Designing a minibinder against MraZ

The target was the transcriptional regulator MraZ from Anaeromyxobacter sp.

Target sequence: MFFGTFNHAIDAKGRTSLPAKFREALAAAGEPRIVLMQYPHWRAVQALPQSVWNELVKKVMEASPLDARWQRNVLKFVSSAHEVDLDVHGRVLVPPPLREWAGLQKDVVWVGMGRTIHLYDRAAYDEQMSAEIPADQVVDFFRTA

Starting binder: MSAREQRRIFMKFLPAMMERLEELENSGDTAGAEAEEEAMLALINMHEAKMLEIAAQVDFEEYLRMLDEPDGQ

Modelled complex:
Amino acid sequence: MFFGTFNHAIDAKGRTSLPAKFREALAAAGEPRIVLMQYPHWRAVQALPQSVWNELVKKVMEASPLDARWQRNVLKFVSSAHEVDLDVHGRVLVPPPLREWAGLQKDVVWVGMGRTIHLYDRAAYDEQMSAEIPADQVVDFFRTA
Amino acid sequence: MSAREQRRIFMKFLPAMMERLEELENSGDTAGAEAEEEAMLALINMHEAKMLEIAAQVDFEEYLRMLDEPDGQ
């Protein structure tokens, strides 16, 4: 499980350190490799352990015909995937298409999302955090579907 | 609720829960920390399910516009 928020930097070549807490969690789970992909629900890079990636692919392949539009959309994000290794210093190389998708500049934020990890541009992340939210939308958020 | 609104609310609640988790861990409240982790996972799963429901109703380009569009476009 991945929890926590960590401010890091990404260099001009796209290398950035994965937080030590997340590297430790991956090692404990025997997951030496991660998959980076476009996160479909916001401008972020999504990082998944290999096992979680395999579950996602299986679910996409098993989607019903009634989900055909979403299945086509999800295939675009699945095709953005890059298997990456951590280097000896715990850094990952974020490919240019993923940096462009997420708008990564120099300052980045790693966020644990339980079974996955997100990487955001720090300015975009901070702007999202400053937004006001009307009370009626908070009520709607917690309404069961 | 729009995809943008759903995302904004989620991104407000998640950091607050992360802060609370850190406080529980630092105080040695293991049961409280486990409960907070479970609540965070439930929130994450609920959010992802709602985003998938919204995304299933539109094509990819329209979905991206919904996520990036300021209110009133």
């Amino acid at each position: 499980m991945f929890f926590g928020t960590f401010n890091h930097a990404i260099d001009a070549k796209g290398r950035t350190s994965l937080p030590a807490k997340f590297r430790e969690a991956l090692a404990a789970a025997g997951e030496p490799r991660i998959v980076l992909m476009q996160y479909p629900h916001w401008r972020a890079v999504q990082a998944l352990p290999q096992s979680v990636w395999n579950e996602l692919v299986k679910k996409v392949m098993e989607a019903s015909p009634l989900d055909a539009r979403w299945q086509r959309n999800v295939l675009k994000f699945v095709s953005s995937a890059h298997e990456v290794d951590l280097d000896v210093h715990g850094r990952v190389l974020v490919p240019p298409p993923l940096r462009e998708w997420a708008g990564l500049q120099k300052d980045v934020v790693w966020v644990g999302m339980g079974r996955t990890i997100h990487l955001y541009d720090r300015a975009a992340y901070d702007e999202q955090m400053s937004a006001e939210i009307p009370a009626d939308q908070v009520v709607d958020f917690f309404r069961t579907a | 609720m729009s995809a943008r609104e759903q995302r904004r609310i989620f991104m407000k609640f998640l950091p607050a829960m992360m802060e609370r988790l850190e406080e529980l861990e630092n105080s040695g409240d293991t049961a409280g920390a486990e409960a907070e982790e479970e609540a965070m996972l439930a929130l994450i799963n609920m959010h992802e399910a709602k985003m998938l429901e919204i995304a299933a109703q539109v094509d990819f380009e329209e979905y991206l516009r919904m996520l990036d569009e300021p209110d009133g476009q």

All the structures and effects described here are computed predictions, not measurements.

The first mutant was M18→E, in the binder's first helix, where methionine lay against target F3, G4 and G112. It was predicted to bind more tightly and became the running best. Glutamate stayed against G4 and hydrogen bonded to the backbone and side chain of target T5, suggesting that this spot suits a polar partner.

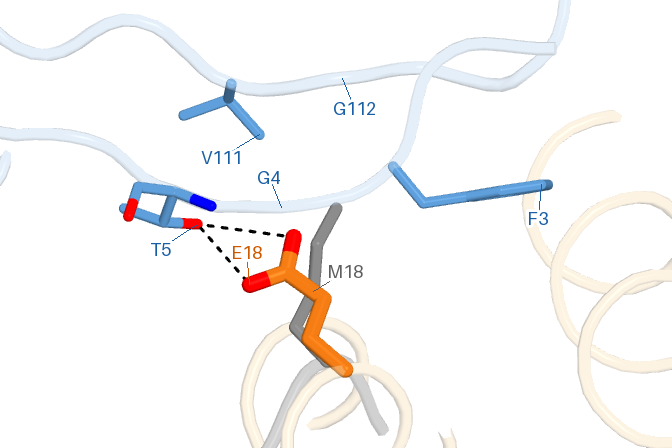
M18→E near target F3, G4, T5 and G112, with the old side chain gray, the new one orange and target residues blue. Dashes in these pictures mark polar contacts in a single prediction; the description keeps to bonds found in a majority of the models.

F10→Y + E37→A + E48→D altered residues that touched target M113 and F141, F3, and Y39, respectively. Computed binding went down sharply. The binder could not be placed reliably, and the loss could not be assigned to any one change.

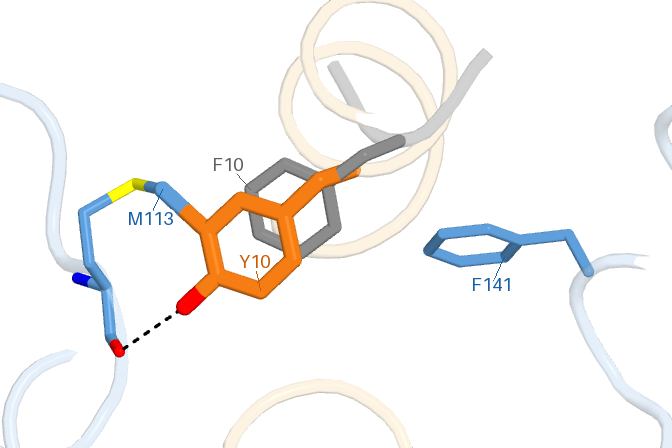
F10→Y beside target M113 and F141.

F13→K + F60→I replaced two rings, the first against target V138, F141 and F142, the second against N73 and F77. Predicted affinity decreased greatly. Isoleucine kept both partners, while lysine kept only F142. A charge beside that hydrophobic patch may have been costly, though neither change was tested alone.

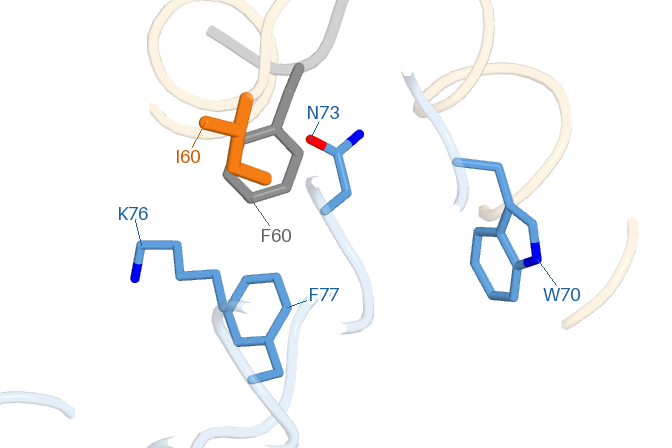
F60→I among target W70, N73, K76 and F77.

A3→V enlarged a first-helix residue that had no consistent contact with the target. The predicted effect was negative. Valine found no regular partner either, and binder E5 lost its hold on target Q137, but other contacts formed, leaving the cause unclear.

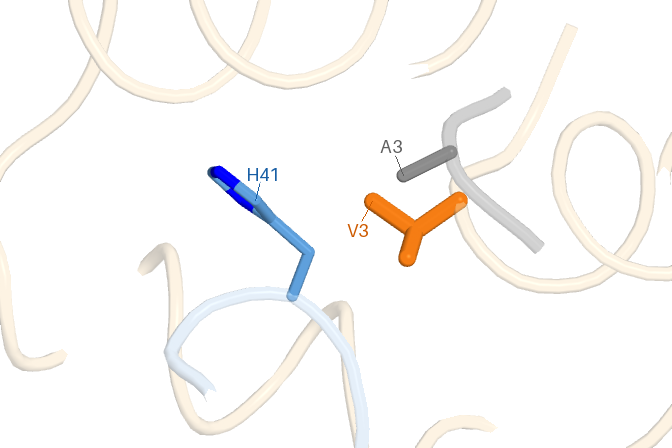
A3→V near target H41.

Q6→Y replaced a glutamine resting on target F141. This mutant was predicted to bind far more weakly. Tyrosine still met F141, but hydrogen bonds from binder E5 to target Q137 and from binder K50 to the F141 backbone disappeared. The ring may have disturbed the fit along this target helix.

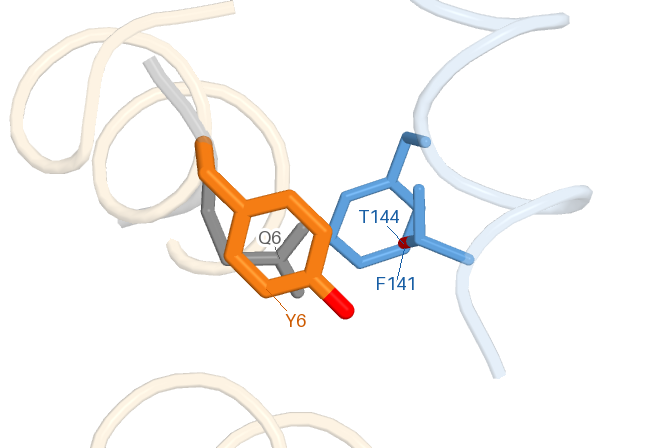
Q6→Y with target F141 and T144.

K50→E reversed the charge of a second-helix lysine that hydrogen bonded to the target backbone at F141 and R143. Computed binding went far down, and no dependable pose emerged. Glutamate cannot donate hydrogen bonds to backbone carbonyls as lysine does, which probably mattered.

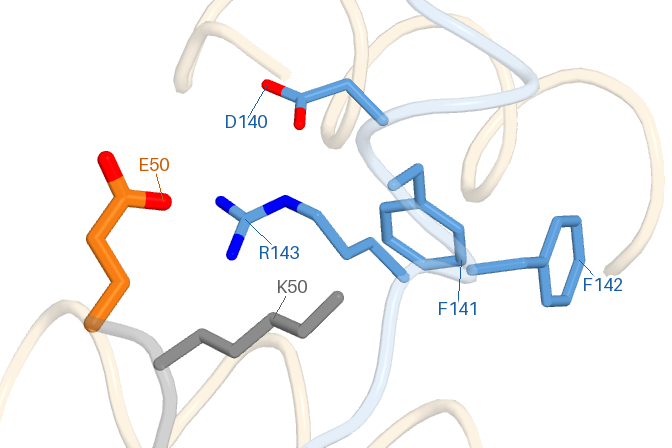
K50→E laid onto the earlier design's pose, beside target D140, F141, F142 and R143.

Q6→M put methionine in place of the glutamine against target F141. The predicted effect was strongly negative, with the binder's placement uncertain. Since tyrosine also fared poorly, this position may prefer a polar amide to a more hydrophobic group.

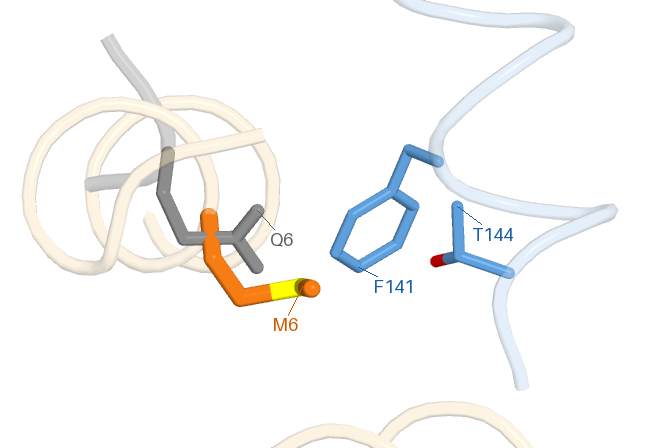
Q6→M with target F141 and T144.

In the second helix, H47→Y replaced a histidine that only grazed target Y39. Predicted affinity increased, and the change joined the running best. Tyrosine reached target F141, while binder L43 and K50 settled against target F142 and F141. The longer ring plausibly helped enclose these two phenylalanines.

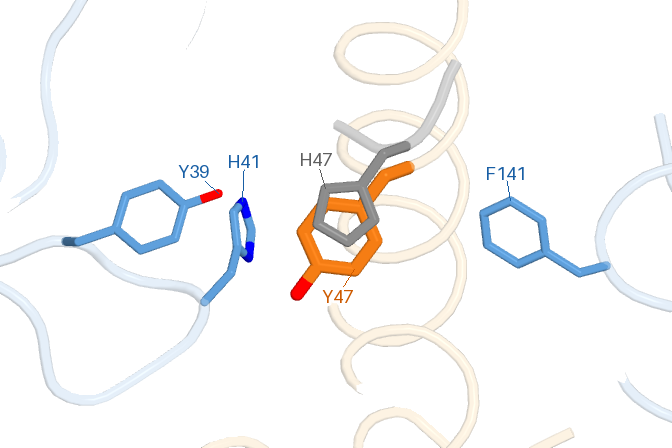
H47→Y among target Y39, H41 and F141.

E5→Q + E18→M removed two glutamates, hydrogen bonded to target Q137 and T5, respectively. The pair was predicted to bind more weakly than the running best. Glutamine still touched Q137 and methionine lay on target G4 and G112, but those hydrogen bonds were gone. This agreed with the first mutant, without settling the role of position 5.

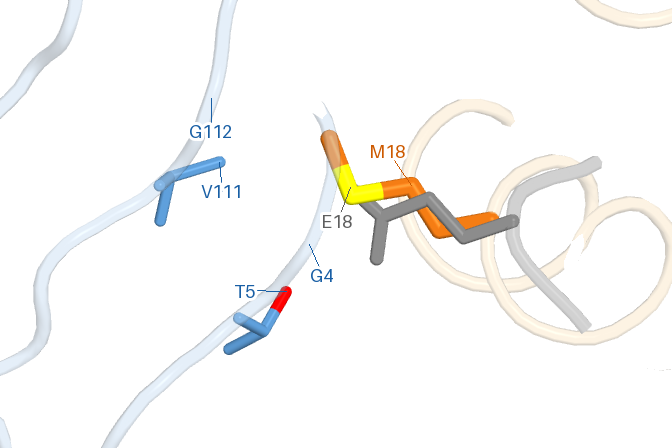
E18→M near target G4, T5, V111 and G112.

E37→F introduced a ring where a second-helix glutamate leaned on target F3. Computed binding went down steeply. Phenylalanine also met F3, but binder L21 lost that contact and binder L41 lost target G114. The ring may have crowded out its neighbors.

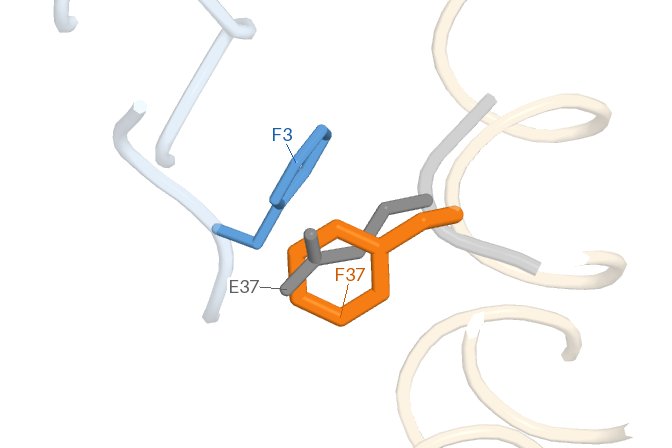
E37→F beside target F3.

Next came R8→I + M11→R + F60→R. On the target, the old arginine touched A131, the methionine W42, Y120, Y125 and Q128, and the phenylalanine N73, K76 and F77. Predicted affinity decreased sharply. Binder I8 now met target I133, Q137 and F141, and binder R11 met M129 and I133, suggesting that the first helix had shifted, perhaps to keep a charge out of the aromatic pocket. Binder R60 sat near the positive target K76, another possible penalty.

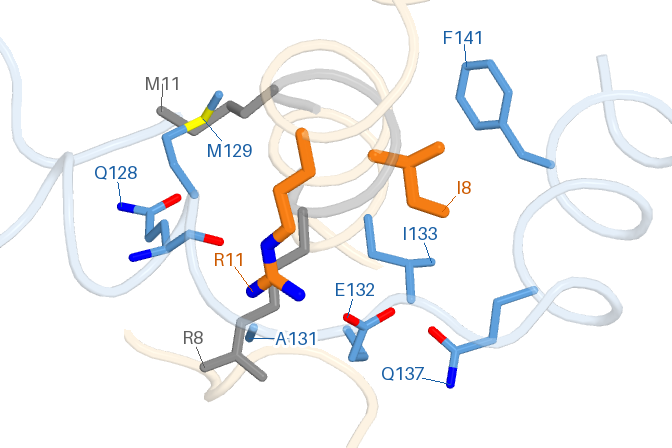
M11→R and R8→I with target Q128, M129, A131, I133, Q137 and F141.

In the third helix, Y63→W replaced a tyrosine that lay against target H41 and hydrogen bonded to it. Computed binding was about level, and the running best kept tyrosine. Tryptophan stayed on H41 and bonded to the backbone of target P40 instead, apparently an even trade.

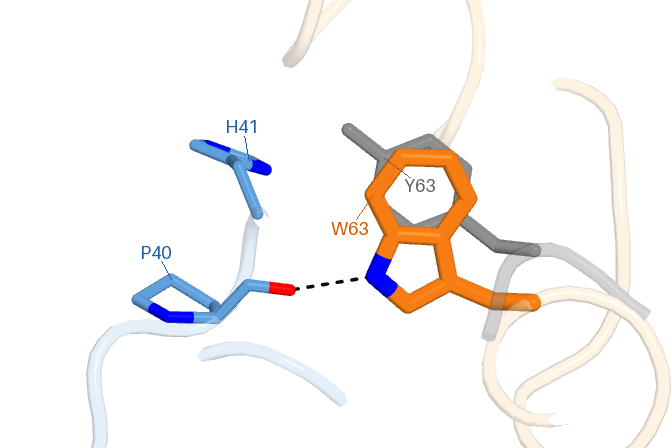
Y63→W beside target P40 and H41.

I9→E changed a first-helix isoleucine nestled among target I133, Q137 and F141. The mutant was predicted to bind much more weakly and had no well-defined pose. Burying a carboxylate in this largely hydrophobic spot was probably expensive.

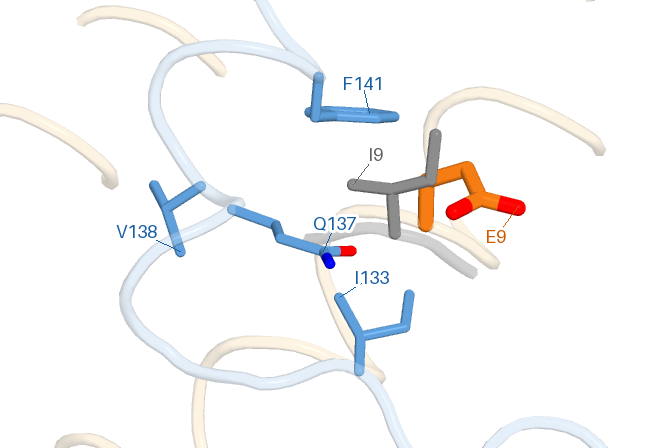
I9→E among target I133, Q137, V138 and F141.

I9→G removed that same side chain altogether. The predicted effect was again strongly negative. Glycine hardly reached target I133 and F141. Together, the two mutants suggest a need for hydrophobic bulk here, although glycine may also have loosened the helix.

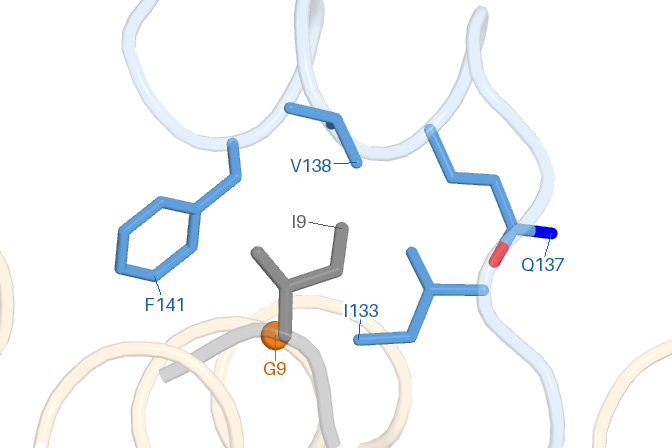
I9→G among target I133, Q137, V138 and F141.

F60→H exchanged the third-helix ring lying on target N73, K76 and F77. Predicted affinity was essentially unchanged, and the change was not kept. Histidine retained K76 and F77, with a backbone hydrogen bond to N73, so a more polar ring seemed acceptable.

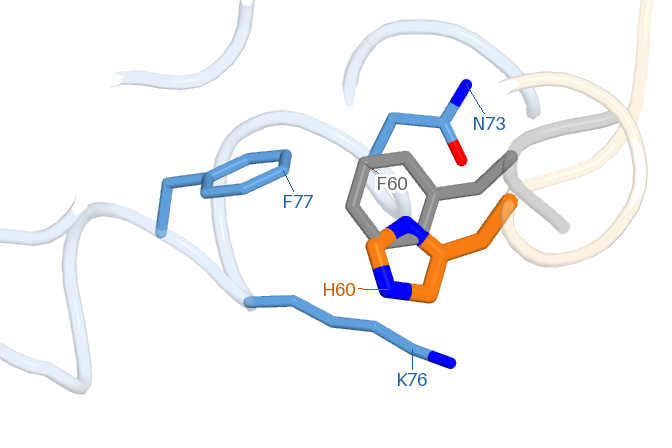
F60→H with target N73, K76 and F77.

R7→H + L21→W + E37→Q replaced an arginine that touched target W42 and bonded to Q128, along with two residues on target F3. Computed binding went up, and all three entered the running best. Histidine hydrogen bonded to W42 and fitted against target W42, Y120 and Q128, while tryptophan and glutamine both stayed on F3. Better aromatic packing at either site could explain the gain.

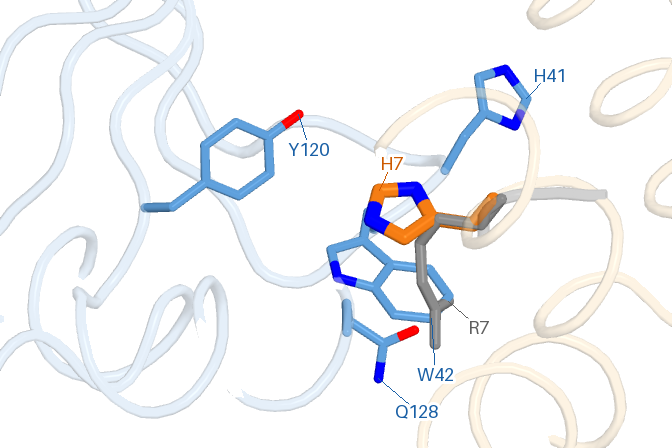
R7→H among target H41, W42, Y120 and Q128.

A3→V + P15→A changed an alanine at the very edge of target W42 and a proline against target M129. This mutant was predicted to bind more tightly and became the running best. Valine now rested on W42, while the new alanine only brushed M129. Removing a proline may have steadied the first helix. Valine alone had been unfavorable earlier, but its surroundings had since changed, so the credit could not be divided.

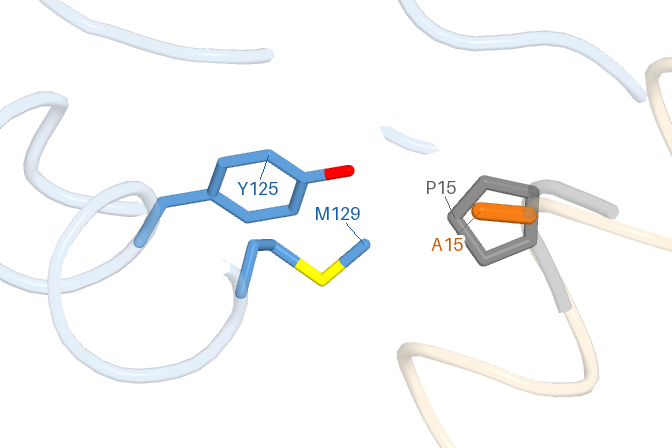
P15→A near target Y125 and M129.

F13→G + F60→P removed one ring from target V138 and F142 and another from N73, K76 and F77. The predicted effect was roughly neutral, and neither change was carried forward. Glycine made no lasting contact, and proline touched target R72 and N73. The contacts do not explain this tolerance, but it argues against lost rings alone accounting for the earlier result with F13→K + F60→I.

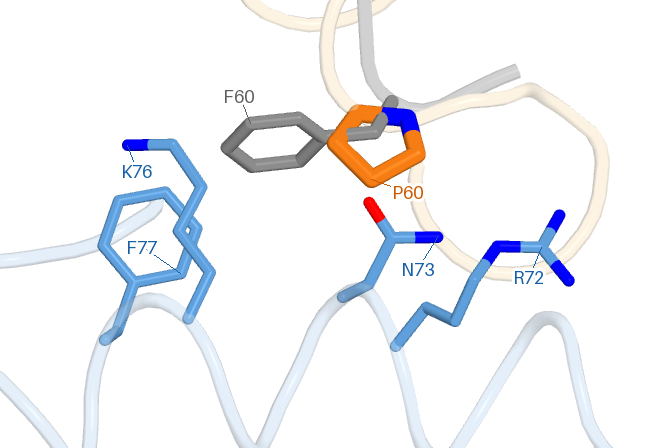
F60→P with target R72, N73, K76 and F77.

In F10→Y + A55→R + D68→S, the old phenylalanine touched target M113 and F141, the alanine touched W70, and the aspartate formed a salt bridge with R43. Predicted affinity decreased. Tyrosine kept both partners, arginine reached target P40 and F77 with a backbone hydrogen bond to N73, and serine had no stable partner. The lost salt bridge may have contributed, as may the added hydroxyl at position 10, which was never tested alone.

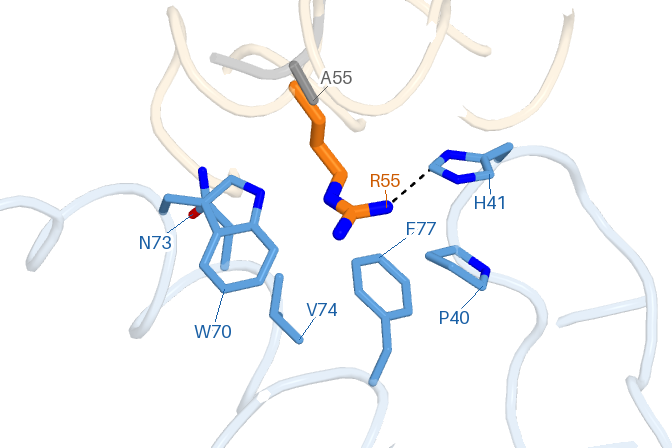
A55→R among target P40, H41, W70, N73 and F77.

The best design overall carried A3→V + R7→H + P15→A + M18→E + L21→W + E37→Q + H47→Y. It was predicted to bind far more tightly than the start, with a confidently modelled interface.

Final binder: MSVREQHRIFMKFLAAMEERWEELENSGDTAGAEAEQEAMLALINMYEAKMLEIAAQVDFEEYLRMLDEPDGQ

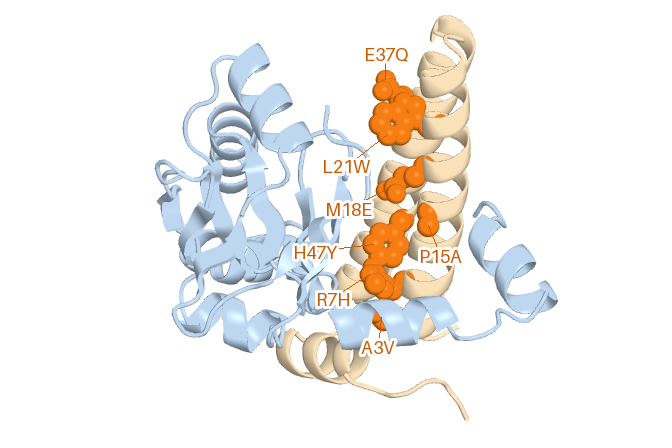
The final complex, with the target pale blue, the binder pale orange and side chains that differ from the start as orange spheres.

The predictions favor a binder that encloses the target's hydrophobic patch around I133, F141 and F142. On the binder, that means a hydrophobic side chain such as isoleucine at 9, tyrosine at 47, glutamine at 6, and lysine at 50 to bond with the target backbone. They also favor glutamate at 18 as a partner for target T5. Binder H7 by target W42 and Y120, with binder W21 and Q37 around target F3, was favored as a set, as was binder V3 with A15. The third helix was more permissive, accepting other rings at 60 and 63.

The predictions argue against a charge or a gap at binder position 9, an acid at 50, tyrosine or methionine at 6, and phenylalanine at 37. With less certainty, since these came only in combinations, they also discourage positive charges at 11, 13 and 60, tyrosine at 10, and giving up the salt bridge between binder D68 and target R43.